Student: The target is a HotDog ACOT-type domain-containing protein from Actinomycetes, possibly just one domain of it: MSAPEIGMEVRHSRYVPYSHAHYAGNLVDGAYSLAAFGDVATEMCIRTDGDEGLFASYSDVQFKAPVRAGDCIEIIARLVRAGTRSREMEFEVRVIARGNPERSESAADLLDPPIVATTARGVVVVP

The starting design is a 64-residue minibinder: MKEYEKEQWRKMVRDMIENYKKIGRTDLADELEGELYNFDKGTSLEEFKEKIKEFHDKIFEENQ

Backbone model:
């Protein structure tokens, strides 16, 4: 009789380690963000269903701005549709702080407003 | 930037294919491999995105 609550959010925060730099400018592979979406989606399904779920598909992936090693990021999932065995979520990565090596090797700046880097939709299937 | 985006989309779809193979849904994996093949042969990124969206919607409906 119960259904997941549309509009629920799960948020994680991370520092992006330099071990993930793949390209000039310390760019990070988009797979890093997609893995982070999987993590917030898993927590969402644990909360709604008591099950980690099976992440089945992505769509509407937009790479709007780069994510770099040395970024502090926020990863957000929002539940937007639910079927009997399906949970559809919107995802977003925001860069909330960024390294500033011009000031010093270890310097970083807070970003206000945050930079929206990557968005996507995904479907997780639950039993 | 456009070549970077294309490569990220290829990687995403390859990951989906691998996951479907692992759970025995080779029918879905083959469908996605077909779309990846068409993209590699020159269909536009926009058309590729549309096909992946159609797949996404099918998965939701199949499990509704």
């Amino acid at each position: 009789m119960s259904a997941p609550e549309i509009g629920m959010e799960v948020r994680h925060s991370r520092y992006v380690p330099y071990s993930h730099a793949h390209y000039a400018g310390n760019l990070v592979d988009g797979a890093y963000s997609l893995a982070a979406f999987g993590d917030v989606a898993t927590e969402m399904c644990i909360r709604t269903d008591g099950d980690e779920g099976l992440f089945a598909s992505y769509s509407d992936v937009q790479f709007k701005a780069p994510v770099r090693a040395g970024d502090c990021i926020e990863i957000i999932a929002r539940l937007v549709r639910a079927g009997t065995r399906s949970r559809e979520m919107e995802f977003e990565v925001r860069v909330i702080a960024r390294g500033n090596p011009e000031r010093s090797e270890s310097a970083a700046d807070l970003l206000d407003p945050p930079i929206v880097a990557t968005t996507a939709r995904g479907v997780v299937v639950v039993p | 930037m456009k070549e970077y985006e294309k490569e990220q989309w290829r990687k995403m779809v390859r990951d989906m294919i691998e996951n479907y193979k692992k759970i025995g849904r080779t029918d879905l994996a083959d469908e996605l491999e077909g779309e990846l093949y068409n993209f590699d042969k020159g269909t536009s990124l926009e058309e590729f995105k549309e096909k992946i969206k159609e797949f996404h919607d099918k998965i939701f409906e199949e499990n509704q």

How does it sit?

Tutor: All the structures and outcomes here come from computation, not measurement. Binder helix 1 runs from the target's D29 and G30, past V61 and F63, to A56 and L54. Helix 3 lies across the target's strands, where binder H56 hydrogen-bonds to S57 and E88, and binder F60 rests against R81, A82, S86, E88 and V123.

Student: Binder W9, in helix 1, leans on target V61. What does W9Y do?

Tutor: It is predicted to be neutral, so the starting design remains the current lead. Tyrosine keeps the V61 packing and hydrogen-bonds to that residue's backbone, perhaps offsetting its smaller ring.

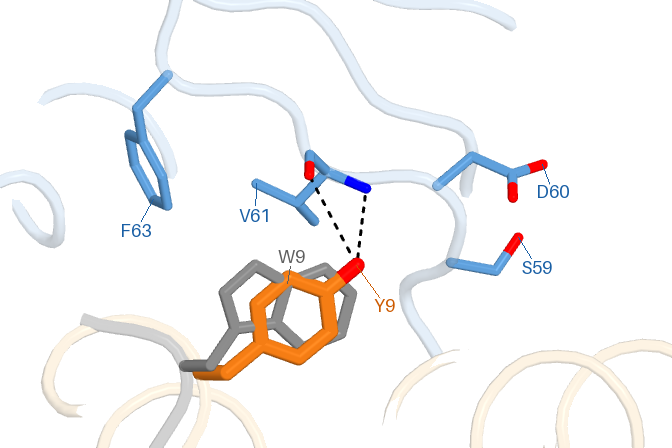
W9Y near target V61 and F63, with the old side chain gray, the new one orange and target residues blue. These views use one predicted model apiece and draw its polar contacts as dashes; a bond that most other predictions lack is treated as absent in the text.

Student: Binder N63, in helix 3, hydrogen-bonds to target R85 and S86 and touches V125. What about N63Y?

Tutor: Predicted binding is about the same, and the swap is dropped. The tyrosine cannot be placed reliably, so its contacts offer no explanation.

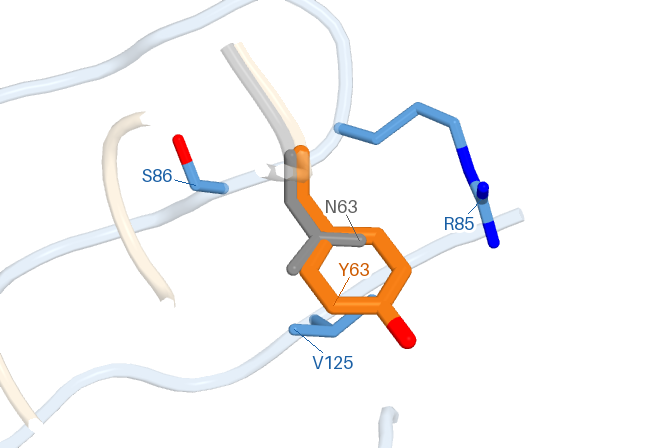
N63Y beside target R85, S86 and V125.

Student: K11Y replaces a helix 1 lysine that forms a salt bridge with target D29. What happens?

Tutor: The design is level by the score, and lysine stays. The ring settles against target G30, A31 and L34, so packing may compensate for the lost charge pair.

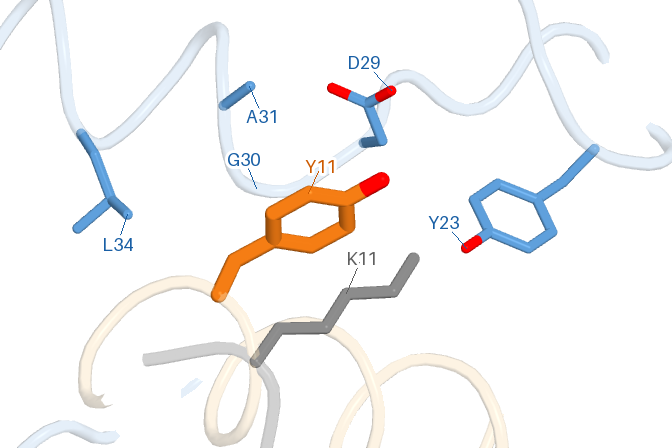
K11Y among target D29, G30, A31 and L34.

Student: And I52L, where the helix 3 isoleucine only grazes target Y58?

Tutor: It is about as likely to bind, by the model, and is not kept. Leucine's placement is uncertain, but a conservative swap at a marginal contact plausibly matters little.

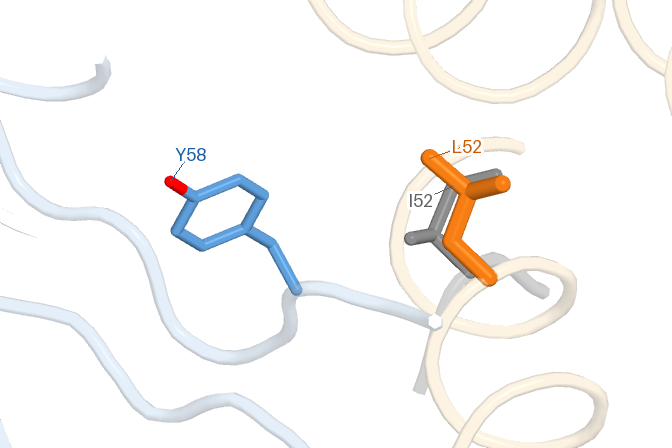
I52L next to target Y58.

Student: What of W9Y/Y20H/Q64N? Binder W9 touches target V61, Y20 packs and hydrogen-bonds at A56, and the terminal Q64 brushes G83, T84 and S86.

Tutor: Predicted binding is stronger, and this becomes the current lead. Y9 bonds to the target's V61 backbone and reaches F63, H20 preserves the A56 contacts, and N64's backbone bonds to T84. Binder E5 and N19 also gain contacts. W9Y alone is neutral, so the gain probably involves the other swaps or the combination.

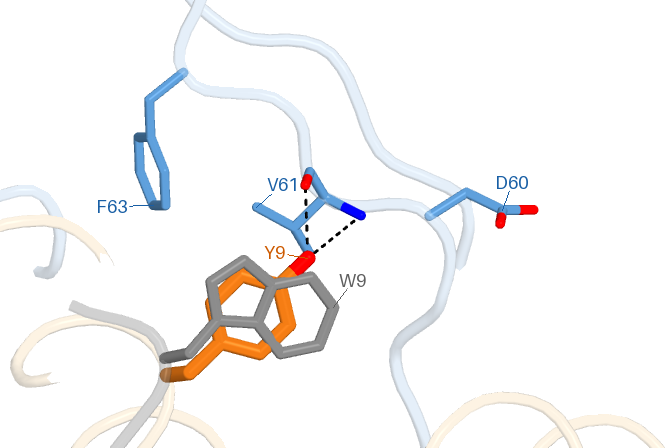
W9Y with target D60, V61 and F63.

Student: How does Q8R/N19D/F60L/E61P fare? Binder Q8 hydrogen-bonds to target D29, G30 and A31, N19 contacts target L54 and F55, F60 covers the patch around R81 and V123, and E61 skims R81.

Tutor: It is far inferior by the score and is discarded. None of the new residues has a dependable placement. Proline may disrupt helix 3, and leucine may cover less than the ring, but the causes cannot be separated.

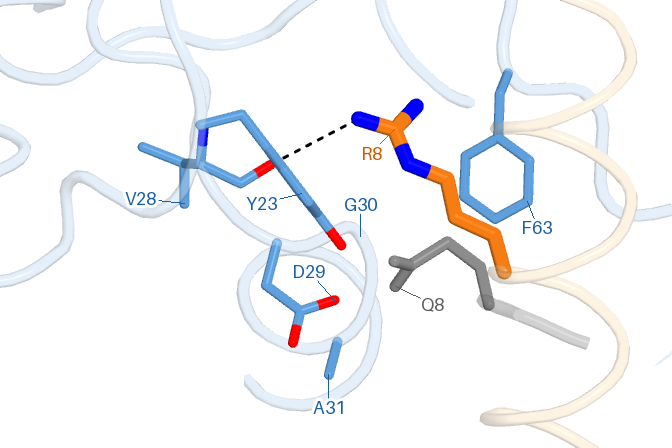
Q8R near target D29, G30, A31 and F63.

Student: Consider M16E/H20Q/F60D/N63S. Binder M16 lies on target S57 and Y58, H20 on A56, and F60 on its patch, while N63 bonds along T84 to S86.

Tutor: This is predicted to destabilize the complex greatly, so the current lead stands. Where the new side chains sit is unclear. Putting acids at two hydrophobic contacts is a likely cost, since charged groups resist leaving water.

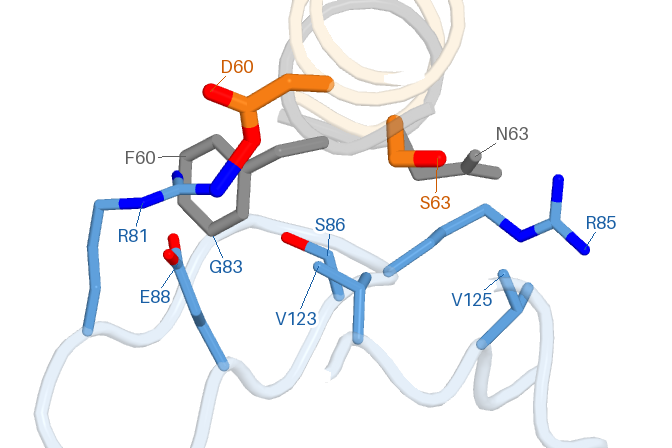
N63S and F60D near target R81, R85, S86, E88 and V123.

Student: What about I23F/K53G/F60G? Binder I23 touches target L54, K53 pairs with target D60, and F60 lies over R81 and its neighbors.

Tutor: Predicted binding is weaker, and the swaps are set aside. F23 still meets L54, but the glycines give up the salt bridge and nearly all the ring's packing. Their flexibility may also loosen helix 3.

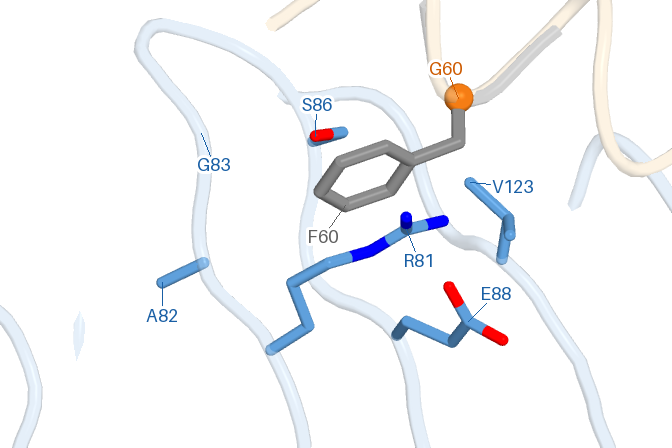
F60G over target R81, A82, S86, E88 and V123.

Student: Does K11R, at the binder's salt bridge to target D29, change anything?

Tutor: The prediction is neutral, so K11 remains. Arginine makes the same bridge, suggesting that either positive side chain serves.

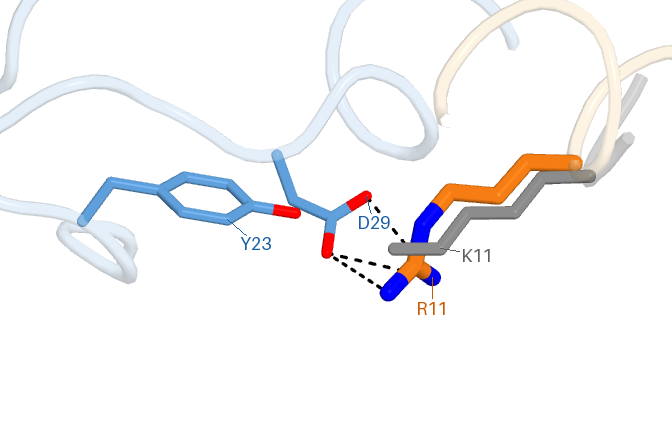
K11R beside target Y23 and D29.

Student: Binder N19, in helix 1, touches target L54 and hydrogen-bonds to the backbone of target F55. What does N19V do?

Tutor: It is predicted to be beneficial and joins the current lead. Valine loses the hydrogen bond but keeps the L54 contact. A nonpolar side chain may suit that leucine better than an amide, which is costly to strip of water.

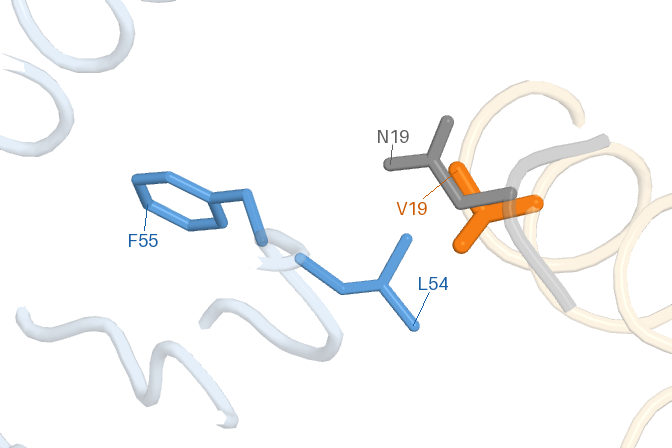
N19V against target L54 and F55.

Student: And M12I/M16N/H56N/I59L? Binder M12 sits among target L34, Y58 and V61, M16 touches S57, H56 bonds to S57 and E88, and I59 meets S57 and V123.

Tutor: The design is much less likely to bind, by the model, and is dropped. N56 finds hydrogen bonds along target S57 to S59 but loses E88 and R121 to V123. N16 hardly reaches the target, and binder H20 loses A56. I12 and L59 retain some packing, so I suspect the two asparagines, though neither is tested alone.

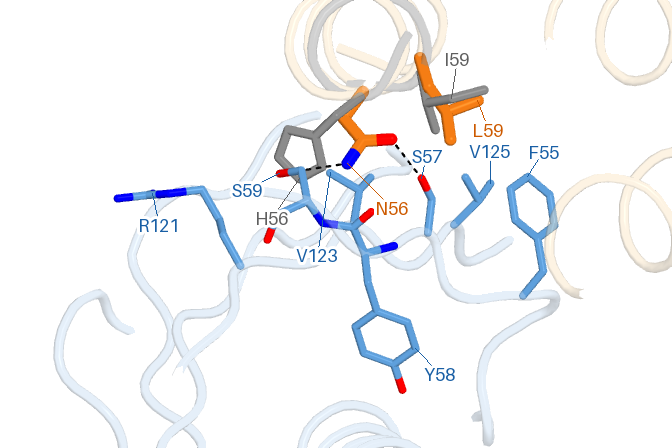
H56N and I59L near target F55, S57, S59, R121 and V123.

Student: Take Q8E/K22R/E31L/D57E. Binder Q8 bonds to target D29 and G30 and touches F63, D57 grazes R81, and K22 and E31 have no lasting target contact.

Tutor: It is superior by the score, and all four swaps enter the current lead. The longer E57 forms a salt bridge with target R81, while E8 bonds to the G30 and A31 backbone. Each also nears a target acid, E88 and D29 respectively. R22 and L31 stay off the interface. The bridge may help, as may effects within the binder, but no swap can be singled out.

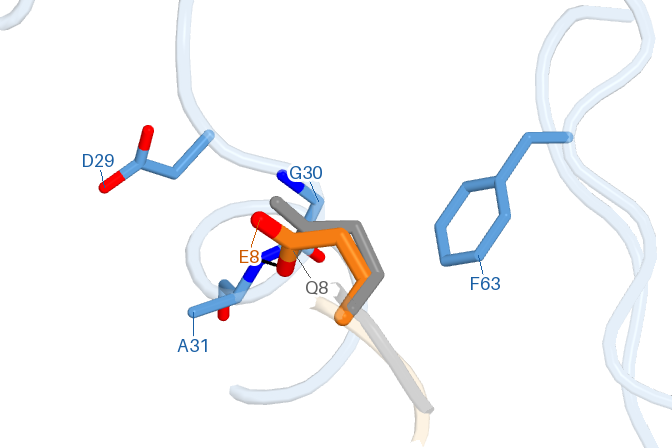
Q8E with target D29, G30, A31 and F63.

Student: What about M1Q, at the binder's first residue, which has no steady hold on the target?

Tutor: Predicted binding is essentially unchanged, and methionine stays. Glutamine merely brushes target F63, probably too lightly to matter.

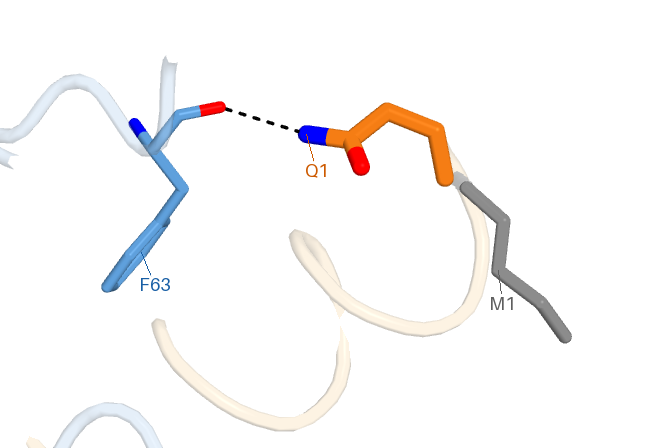
M1Q near target F63.

Student: Binder V19 rests on target L54. How does V19T compare?

Tutor: The two are about even by the score, so valine is retained. Threonine has a similar branched shape and also touches L54, suggesting that shape matters more here than being strictly nonpolar.

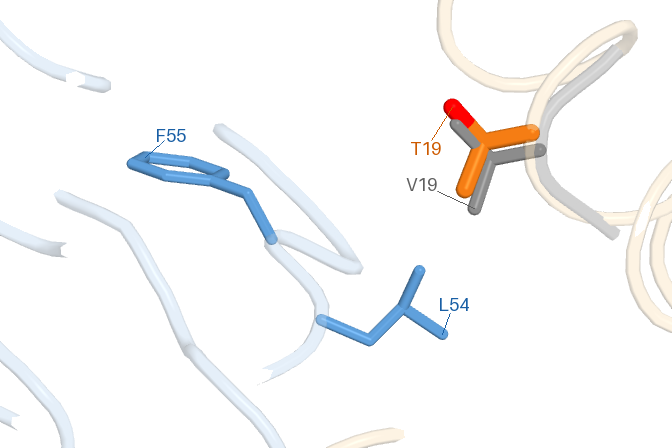
V19T beside target L54 and F55.

Student: And E35H, in binder helix 2, where the glutamate makes no persistent target contact?

Tutor: That swap is predicted to be neutral and is left out. Histidine does not engage the target either, which likely explains it.

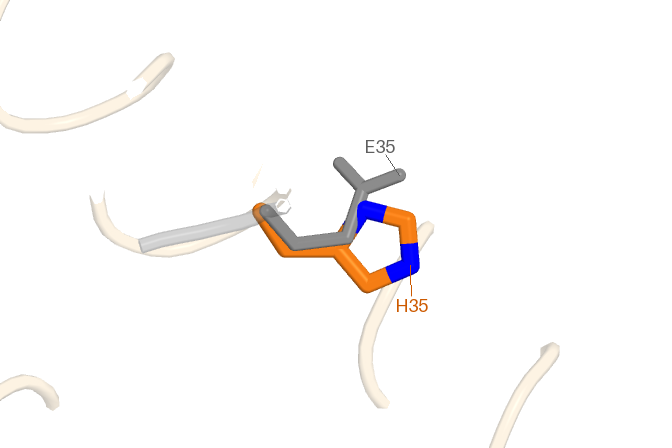
E35H, with no target residue close enough to draw.

Student: What happens with E8V/K53L/E57G? Binder E8 bonds to the target's G30 and A31 backbone, K53 pairs with D60, and E57 with R81.

Tutor: The set is predicted to be deleterious and is not adopted. V8 packs against target G30, L34 and F63 without those hydrogen bonds. Both salt bridges vanish, as does the one from binder K11 to D29. The added packing apparently cannot repay the lost polar contacts.

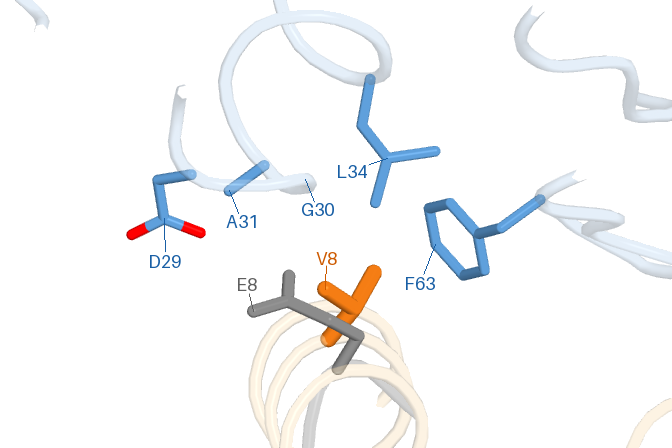
E8V among target G30, A31, L34 and F63.

Student: E8Q/H20Y/L31E/N64Q restores starting residues. Binder E8 bonds to target G30 and A31, H20 to A56, L31 is off the interface, and N64 skims G83, T84 and S86. What results?

Tutor: Predicted binding is far weaker, so the current lead holds. The restored residues make much the same contacts, and Q8 adds a bond to target D29. Binder I59 loses V123 and N63 loses a bond to S86, but the contacts do not readily explain so large a drop.

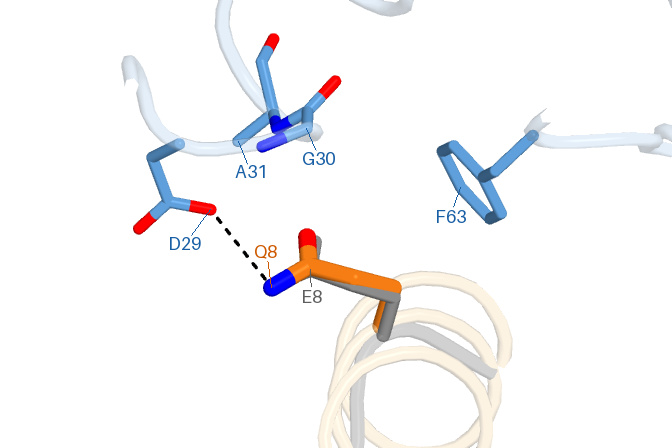
E8Q near target D29, G30, A31 and F63.

Student: What does F60E do alone, replacing the binder's ring on target R81, A82, S86, E88 and V123?

Tutor: It is predicted to destabilize the complex severely, and phenylalanine stays. Glutamate forms a salt bridge with R81 and a hydrogen bond with S86, but abandons A82 and V123 and sits near the negative E88. Binder E57 also loses its R81 bridge. This patch seems to need broad packing more than another charge.

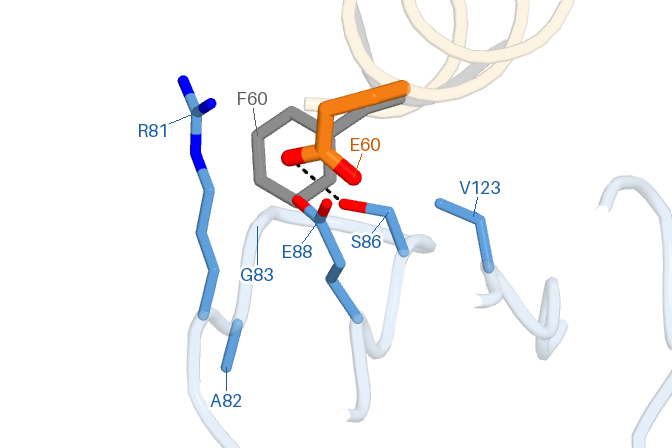
F60E over target R81, A82, S86, E88 and V123.

Student: How about E8D/M12I/I23V? Binder E8 bonds to target G30 and A31, M12 touches L34, Y58 and V61, and I23 touches L54.

Tutor: By the model, it is about as likely to bind, leaving the current lead in place. D8 keeps the G30 bond, and I12 and V23 keep the same packing partners, although binder Y4 loses G30 and F63. Similar chemistry seems tolerated at these positions.

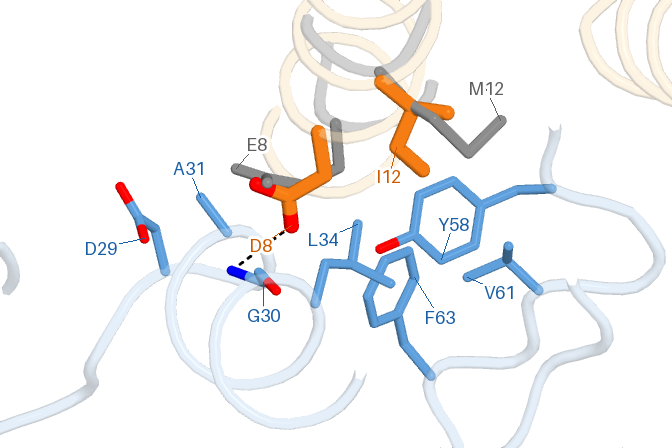
E8D and M12I near target G30, L34, Y58, V61 and F63.

Student: Which design is best overall?

Tutor: The one carrying Q8E/W9Y/N19V/Y20H/K22R/E31L/D57E/Q64N. It is far superior to the start by the score, and its interface is predicted with confidence: MKEYEKEEYRKMVRDMIEVHKRIGRTDLADLLEGELYNFDKGTSLEEFKEKIKEFHEKIFEENN

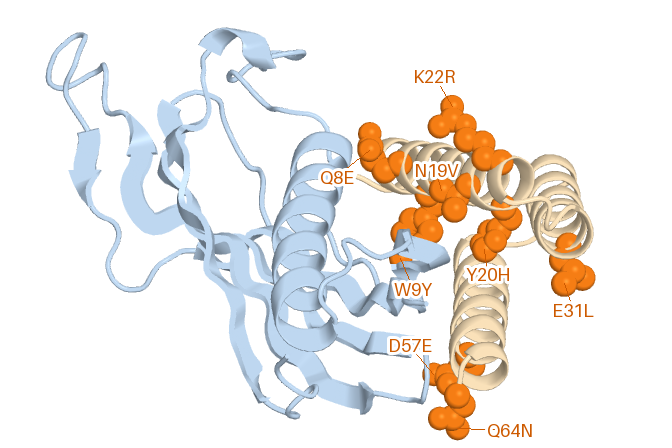
The final complex, with the target pale blue, the binder pale orange and side chains that differ from the start as orange spheres.

Student: So what does this target want from a binder?

Tutor: The predictions favor a helix 3 with phenylalanine at 60, covering the target's R81 and V123 patch, and histidine at 56, linking target S57 and E88. The evidence for F60 is firmer, since it includes a single swap. Around them, binder K53 and E57 pair with target D60 and R81, and N63 bonds to R85 and S86, though tyrosine is tolerated there.

On helix 1, they favor a hydrogen-bond acceptor at 8 for the target's G30 and A31 backbone, an aromatic ring at 9, hydrophobic side chains at 12, 16 and 23, and a small branched one at 19 against target L54. Histidine at 20, bonding to target A56, is supported only in combinations, while binder positions 1, 11 and 35 look permissive.

They disfavor an acid at binder position 60, even one that gains a salt bridge. They also disfavor combinations that put glycine or proline in helix 3, strip several salt bridges, or replace M16 and H56 with short polar residues.